Side-chain changes in a minibinder designed against ARL3

The surface that this binder covers on ADP-ribosylation factor-like protein 3 (ARL3) is a largely hydrophobic stretch of strands and flanking helices, bordered by charged residues. The 64-residue starting design lays its first helix along this surface, with further contacts from the preceding loop and a second helix. All structures and outcomes here are computed rather than measured, and rest on evaluating predicted interfaces.

Target sequence: MGLLTLLRKLKKSEKEFRILVLGLDNAGKTTALKKLADEDITHTMPTQGFNIKSVIHEGFKLNVWDIGGQKTIRPYWRNYFDQTDALVFVIDCSDHRRMDETGVELNQLLDEEKLAGVPLLIFANKQDLMNAMGPDEVTEVLGLTNIRDRAWHIQPCSAKTGEGLQGGMEWLVKNINKS

Starting design: SEDDIRYTPGEASILSVFYFTLLMGNADLFEEAEREGDPVEARRFRREMDRNAALFRRVIRNVQ

Modelled complex:
């Protein structure tokens, strides 16, 4: 069953969902955003000290935030958090060295008042690699079991094989805008 | 036809994130193949990126 078929079966809202996509690995995110920018469908907002890109087309907007390298959440960034309906966090599980840093930055973000109660989907990516940190270990390192104020889900996945991505998105569909 | 497919704003939100996540994953694999000097894999992942981006664009350009 395809993702669109599921969306239509569940009759999810006709209103736009505001989803913030996050990740520490700048290479894939930067390249993805550049790929889309070459087609006149993205607007970049030059901002001091961080990378957030908006994909805008006839009123539709997707915000992608590069959280890596950020020590604090600046006040004007909170304008992008307003009315956020879900967080999607993509993690390179083969990059063990940065996992602790990822946890600190994620927990700092989850303390944001404007993101209170917002469901969190974590894609534990690169599970096709033997050295990838598994979902149970990621859960421990990121302290996800300490999250008590929102729905959260960790989804093992591989962009290389395609495994797990639809399952994570199915969880998101079922949990977005759930009070 | 595919040009007649329309999406609600809620559908487009979810599908655009799905295709962007695929694009981001394949872009990362492309960058790794380039660093390792593997042109066969680099071309493979570039083709996947092209497909992901095309699907993303179809979604956001056909929102009702």
């Amino acid at each position: 069953m395809g993702l669109l078929t599921l969306l239509r079966k569940l009759k999810k809202s006709e209103k736009e969902f505001r989803i913030l996509v996050l990740g520490l690995d700048n290479a894939g995110k930067t390249t993805a955003l550049k790929k889309l920018a070459d087609e006149d469908i993205t607007h970049t907002m030059p901002t001091q000290g961080f990378n957030i890109k908006s994909v805008i087309h006839e009123g539709f907007k997707l915000n992608v935030w590069d959280i890596g390298g950020q020590k604090t959440i600046r006040p004007y960034w909170r304008n992008y958090f307003d009315q956020t309906d879900a967080l999607v966090f993509v993690i390179d599980c083969s990059d063990h060295r940065r996992m602790d840093e990822t946890g600190v930055e994620l927990n700092q973000l989850l303390d944001e008042e404007k993101l209170a109660g917002v469901p969190l989907l974590i894609f534990a990516n690169k599970q096709d690699l033997m050295n990838a940190m598994g979902p149970d270990e990621v859960t421990e390192v990121l302290g996800l079991t300490n999250i008590r104020d929102r729905a959260w889900h960790i989804q093992p996945c591989s962009a290389k094989t395609g495994e797990g991505l639809q399952g994570g998105m199915e969880w998101l569909v079922k949990n977005i805008n759930k009070s | 036809s595919e040009d007649d497919i329309r999406y609600t704003p809620g559908e487009a939100s979810i599908l655009s994130v799905f295709y962007f996540t695929l694009l981001m994953g394949n872009a990362d694999l492309f960058e790794e193949a380039e660093r390792e000097g593997d042109p066969v894999e680099a071309r493979r992942f570039r083709r996947e990126m092209d497909r992901n981006a095309a699907l993303f664009r179809r979604v956001i350009r056909n929102v009702q």

Each variant is made from, and compared with, the best design so far, called the parent.

The first variant combines T21I and L23F in the first helix, where Thr21 rests on target Phe123 and Leu23 on target Ala32 and Leu36. The predicted verdict is improved binding. Both new side chains keep the same partners, so added hydrophobic surface plausibly helps, although neither change is tested alone. This variant becomes the parent.

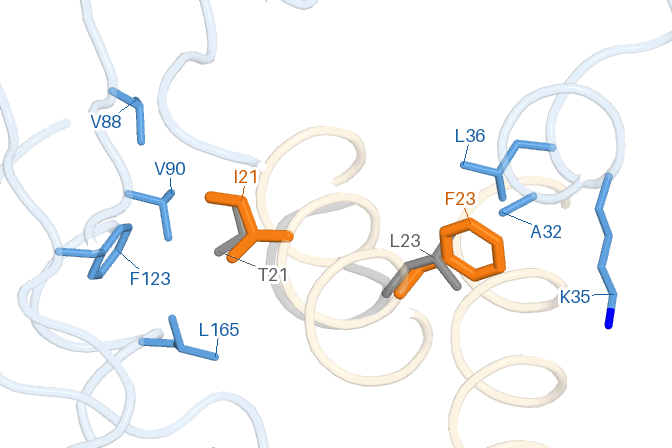
T21I and L23F near target Ala32, Leu36 and Phe123, with old side chains gray, new ones orange and target residues blue. These views use one predicted model apiece and draw its polar contacts as dashes; a bond that most other predictions lack is treated as absent in the text.

The next variant carries G25L in the first helix and A53W and R57K in the second. Gly25 grazes target Ala159, Ala53 grazes target Leu36, and Arg57 hydrogen-bonds to the backbone of target Lys35. The modelled interaction benefits, and the binder shifts position. Leu25 reaches target Val90 and Ala159. Trp53 lies against target Lys35, Leu36, Glu39 and Ile41 and hydrogen-bonds to Glu39, which also forms a salt bridge with binder Lys57. Filling space left by very small residues probably contributes. All three changes pass into the new parent.

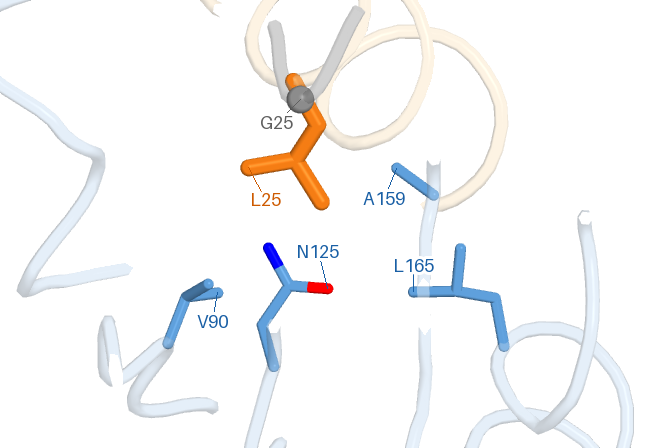
G25L with target Val90, Asn125, Ala159 and Leu165.

E41L and F45D alter the second helix beside target Lys160, which Glu41 brushes and Phe45 leans on. Binding is predicted to hold, and the parent stays. Neither replacement keeps a steady target contact, suggesting that these positions contribute little.

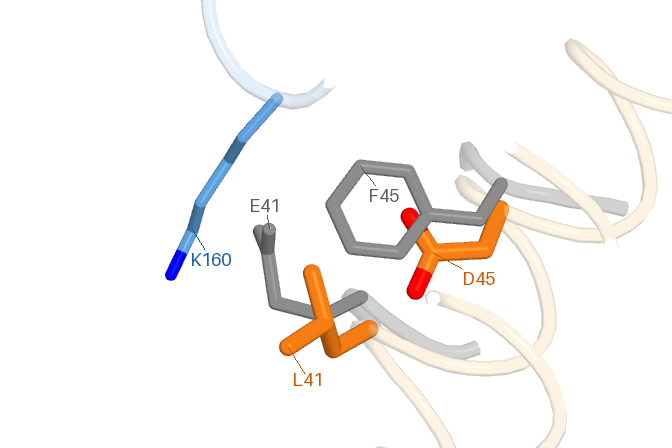
F45D and E41L with target Lys160.

I14V, W53N and R61L span both helices. Ile14 sits among target Leu3, Leu7, Phe17 and Val173, Trp53 covers the patch around target Glu39, and Arg61 skims target Ile41 and Thr44. With these changes, binding is expected to persist about unchanged, and the parent is kept. Val14 retains the same neighbours, while Asn53 still touches target Lys35 and hydrogen-bonds to Glu39. The large ring at position 53 thus appears dispensable.

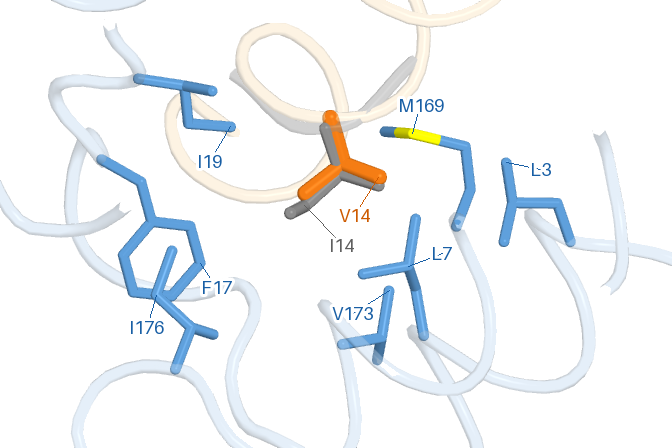
I14V with target Leu3, Leu7, Phe17 and Val173.

P9N, I14Y and D28N replace the proline against target Glu16, the isoleucine in the hydrophobic cluster, and the aspartate paired with target Lys126. The variant is modelled as a severely compromised binder and is dropped. The binder moves, Asn9 bonds to the backbone of target His57, Tyr14 loses target Phe17 and Val173, and the salt bridge disappears. A hydroxyl ill suited to nonpolar surroundings and the lost charge pair are both plausible causes, but the changes are not separated.

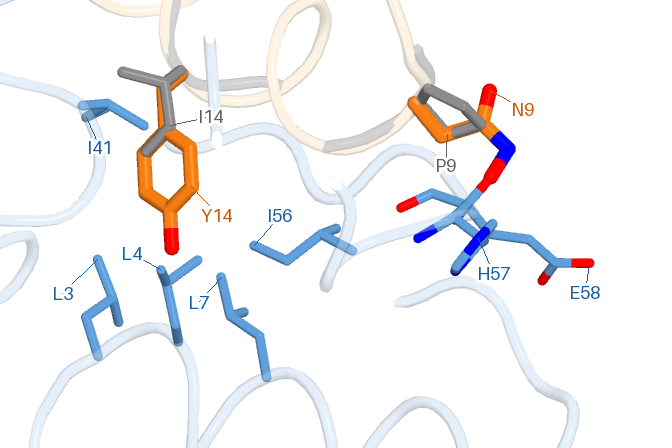
I14Y and P9N near target Leu3, Leu4, Leu7 and His57, with the parent laid onto the new pose.

P9Q, S13N and R61W affect Pro9 beside target Glu16, the loosely engaged Arg61, and Ser13, which touches target Phe17 and hydrogen-bonds to its backbone. In computed standing, this set roughly matches the parent, which remains. Gln9 keeps target Glu16 and adds Gln48, Asn13 preserves the hydrogen bond, and Trp61 stays peripheral. The retained contacts probably explain the tolerance.

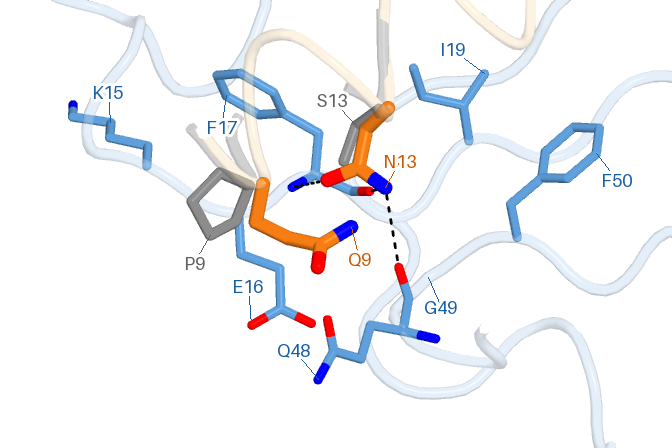
S13N and P9Q with target Glu16, Phe17 and Gln48.

L15I, I21N and M49I change Leu15 against target Leu3, Leu4 and Leu7, Ile21 now against target Val21, and Met49 against target Thr31. The predicted verdict is much worse binding, and the variant is discarded. It cannot be placed reliably on the target, so its contacts are unknown. Burying an amide against a hydrophobic strand may cost more than burying the original, partly nonpolar threonine, although the new branched isoleucines could also disturb the helices.

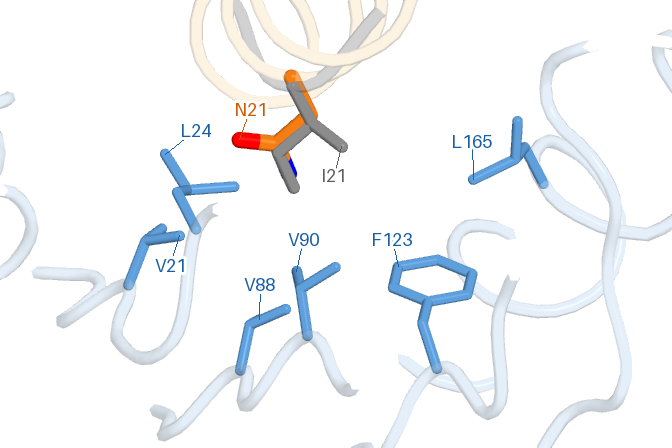
I21N near target Val21, Val88, Val90 and Phe123, with the variant laid onto the parent's pose.

I14F, M24W and I60N involve Ile14 in its cluster, Met24 against target Leu24, Ala32 and Phe60, and Ile60, just within reach of target Thr44. The modelled interaction is essentially unaffected, and the parent stays. Phe14 extends to target Ile19, Met169, Leu172 and Ile176, while Trp24 and Asn60 bond to the backbones of target Leu24 and Gln48, respectively. The contacts do not explain the lack of gain. Tolerance of phenylalanine does suggest that bulk alone was not the difficulty in the Tyr14 variant.

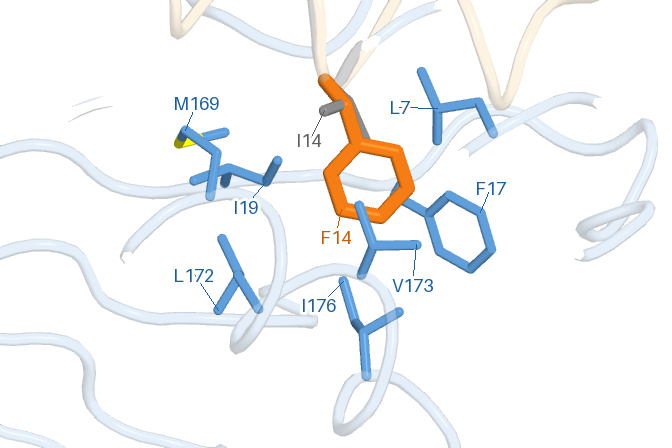
I14F with target Phe17, Ile19, Met169, Leu172 and Ile176.

E11Q and L25I both lie in the first helix. Glu11 contacts target Leu4, Leu7 and Ser13 and forms a salt bridge with Arg8, while Leu25 meets target Val90 and Ala159. Predicted binding worsens, so neither change is kept. Gln11 trades the salt bridge for a bond to the backbone of target Leu7, and Ile25 exchanges target Val90 for Leu165. Either the lost charge or the altered branching could be responsible.

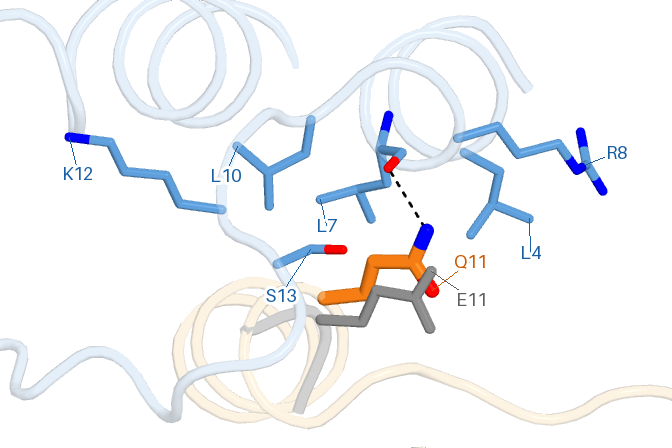
E11Q with target Leu4, Leu7, Arg8 and Ser13.

F18Y, F20Y and M24Y introduce tyrosines along the first helix. Phe18 contacts target Leu3, Leu165, Gln166 and Met169, Phe20 contacts target Leu24 and Ile56, and Met24 also adjoins target Leu24. Binding is expected to remain much the same, leaving the parent in place. Tyr18 and Tyr20 keep their partners, and Tyr24 swaps target Phe60 for Gly28 and Lys29. These sites apparently have room for a hydroxyl.

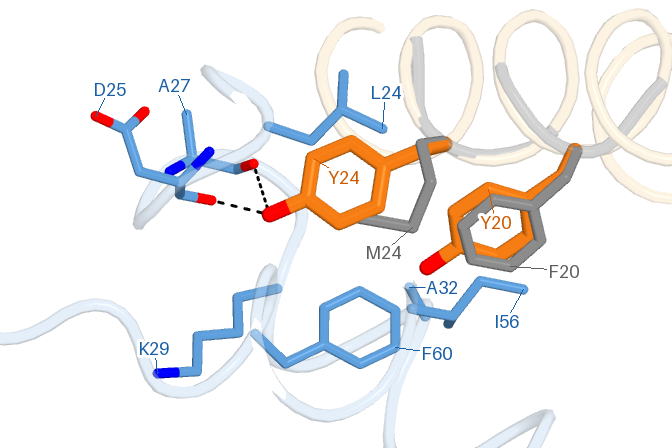
M24Y and F20Y with target Leu24, Lys29, Ala32 and Ile56.

S13T and R61H replace the serine bonded to target Phe17 and the arginine near target Ile41 and Thr44. The variant is modelled as about equivalent to the parent and is not adopted. His61 remains marginal, and Thr13 loses the hydrogen bond but gains contact with target Ile19, perhaps in compensation.

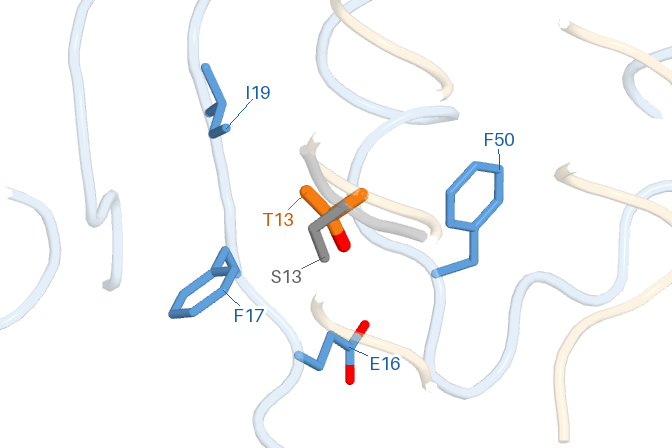
S13T with target Phe17 and Ile19.

E11Q, F18Y and R44Y alter Glu11, paired with target Arg8, Phe18 beside target Met169, and Arg44, bonded to the backbone of target Lys160. The set is computed to stand about level with the parent, which is retained. Gln11 again loses its salt bridge, Tyr18 keeps its neighbours, and Tyr44 disengages as binder Glu41 pairs with target Lys160. Tolerance of E11Q here points to L25I as the likelier cause of the earlier decline.

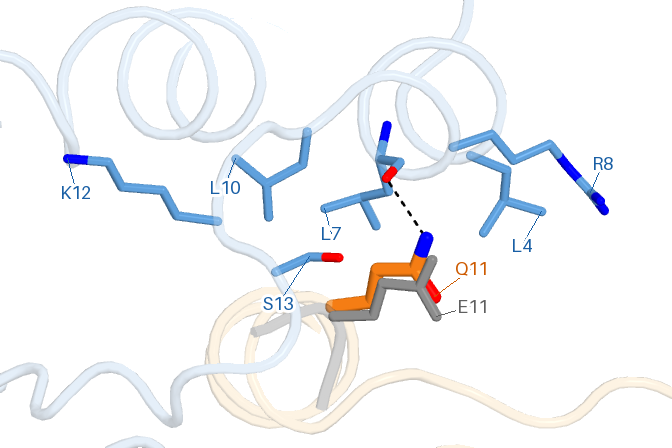
E11Q beside target Leu7 and Arg8.

A27R and K57V change Ala27, against target Gly28 and Thr31, and Lys57, paired with target Glu39. The predicted verdict is steady binding, and the parent stays. Arg27 adds a hydrogen bond to target Thr31, while Val57 gives up the salt bridge. These effects may be small or may cancel.

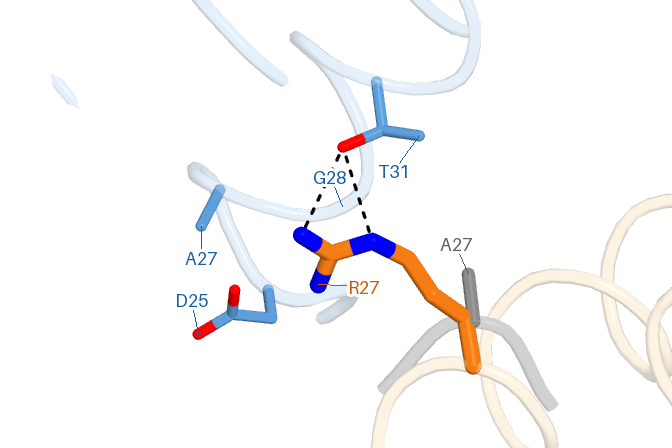
A27R with target Ala27, Gly28 and Thr31.

L22R, E41D and F56Y affect Leu22 on target Leu165, Glu41 near target Lys160, and Phe56 on target Ile52. The modelled interaction is little affected, and the changes are left behind. Arg22 still touches Leu165, probably through its aliphatic stem. Asp41 and Tyr56 make no lasting target contact, suggesting minor roles for those positions.

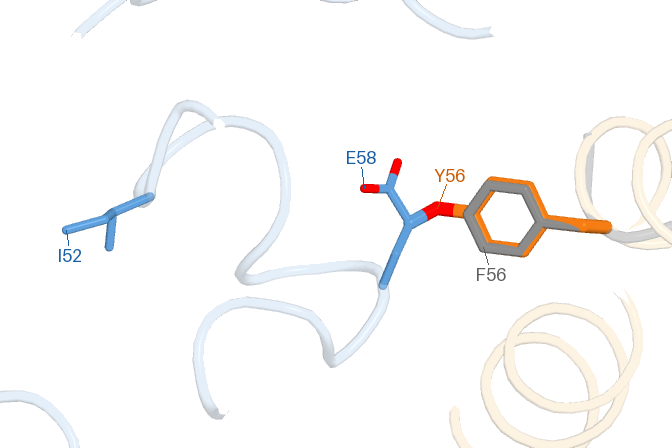
F56Y with target Ile52 and Glu58.

F18Y and E41D revisit the ring between target Leu3 and Met169 and the glutamate near target Lys160. Predicted binding holds, and the parent is unchanged. Asp41 has no steady partner, and Tyr18 again preserves the ring's contacts, so either aromatic residue seems to serve.

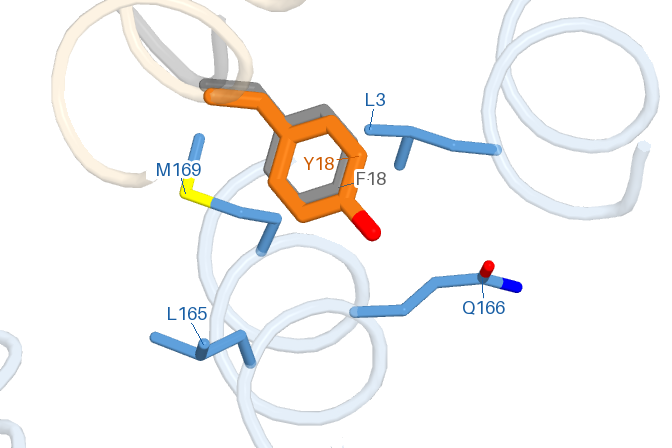
F18Y with target Leu3, Leu165, Gln166 and Met169.

T8S and L25F alter loop residue Thr8, bonded to the backbone of target Ser13, and Leu25, against target Val90 and Ala159. With this pair, binding is expected to weaken, and the parent is kept. Ser8 preserves the loop contacts, while Phe25 additionally meets target Leu24, Asn125 and Leu165. The ring may crowd a site that suits leucine, since its wider reach brings no benefit.

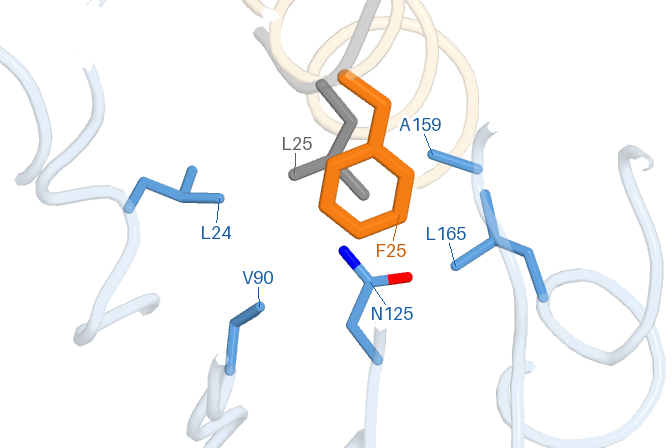
L25F with target Leu24, Val90, Asn125, Ala159 and Leu165.

The best design overall is the second variant, carrying T21I, L23F, G25L, A53W and R57K. It is predicted to bind far better than the starting design, and its interface is modelled with confidence.

Final design: SEDDIRYTPGEASILSVFYFILFMLNADLFEEAEREGDPVEARRFRREMDRNWALFKRVIRNVQ

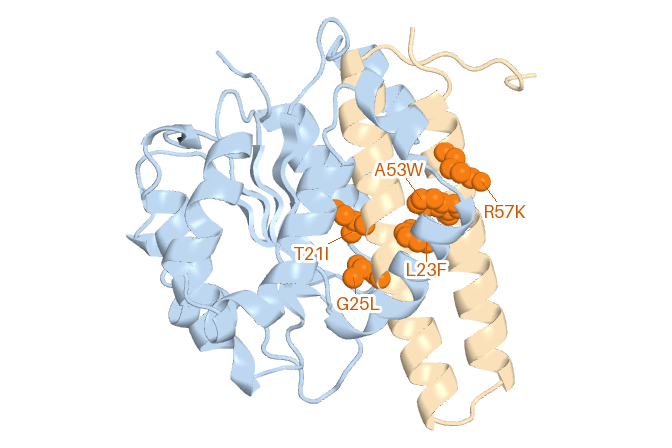
The final complex, with the target pale blue, the binder pale orange and side chains that differ from the start shown as orange spheres.

The predictions favor a binder whose first helix presents a continuous hydrophobic face through positions 14, 15, 17, 18, 20, 21 and 23 to 25. Because changes always come in groups, individual preferences are inferred. The clearest is leucine at 25, facing target Val90 and Ala159, where variants with isoleucine or phenylalanine fare worse. Isoleucine at 21 and phenylalanine at 23 are favored as a pair. Position 14 accepts nonpolar side chains from valine to phenylalanine, positions 18 and 20 accept phenylalanine or tyrosine, and position 24 accepts methionine or a large aromatic residue.

At the rim, the predictions support keeping binder Asp28 opposite target Lys126, and they allow considerable latitude at second-helix positions such as 41, 45, 53, 57 and 61. Asparagine at 21 and tyrosine at 14 are best avoided, since each brings a polar group to a hydrophobic site and accompanies a large predicted loss. Side chains that fit the hydrophobic surface appear to matter more than side chains that simply touch more of it.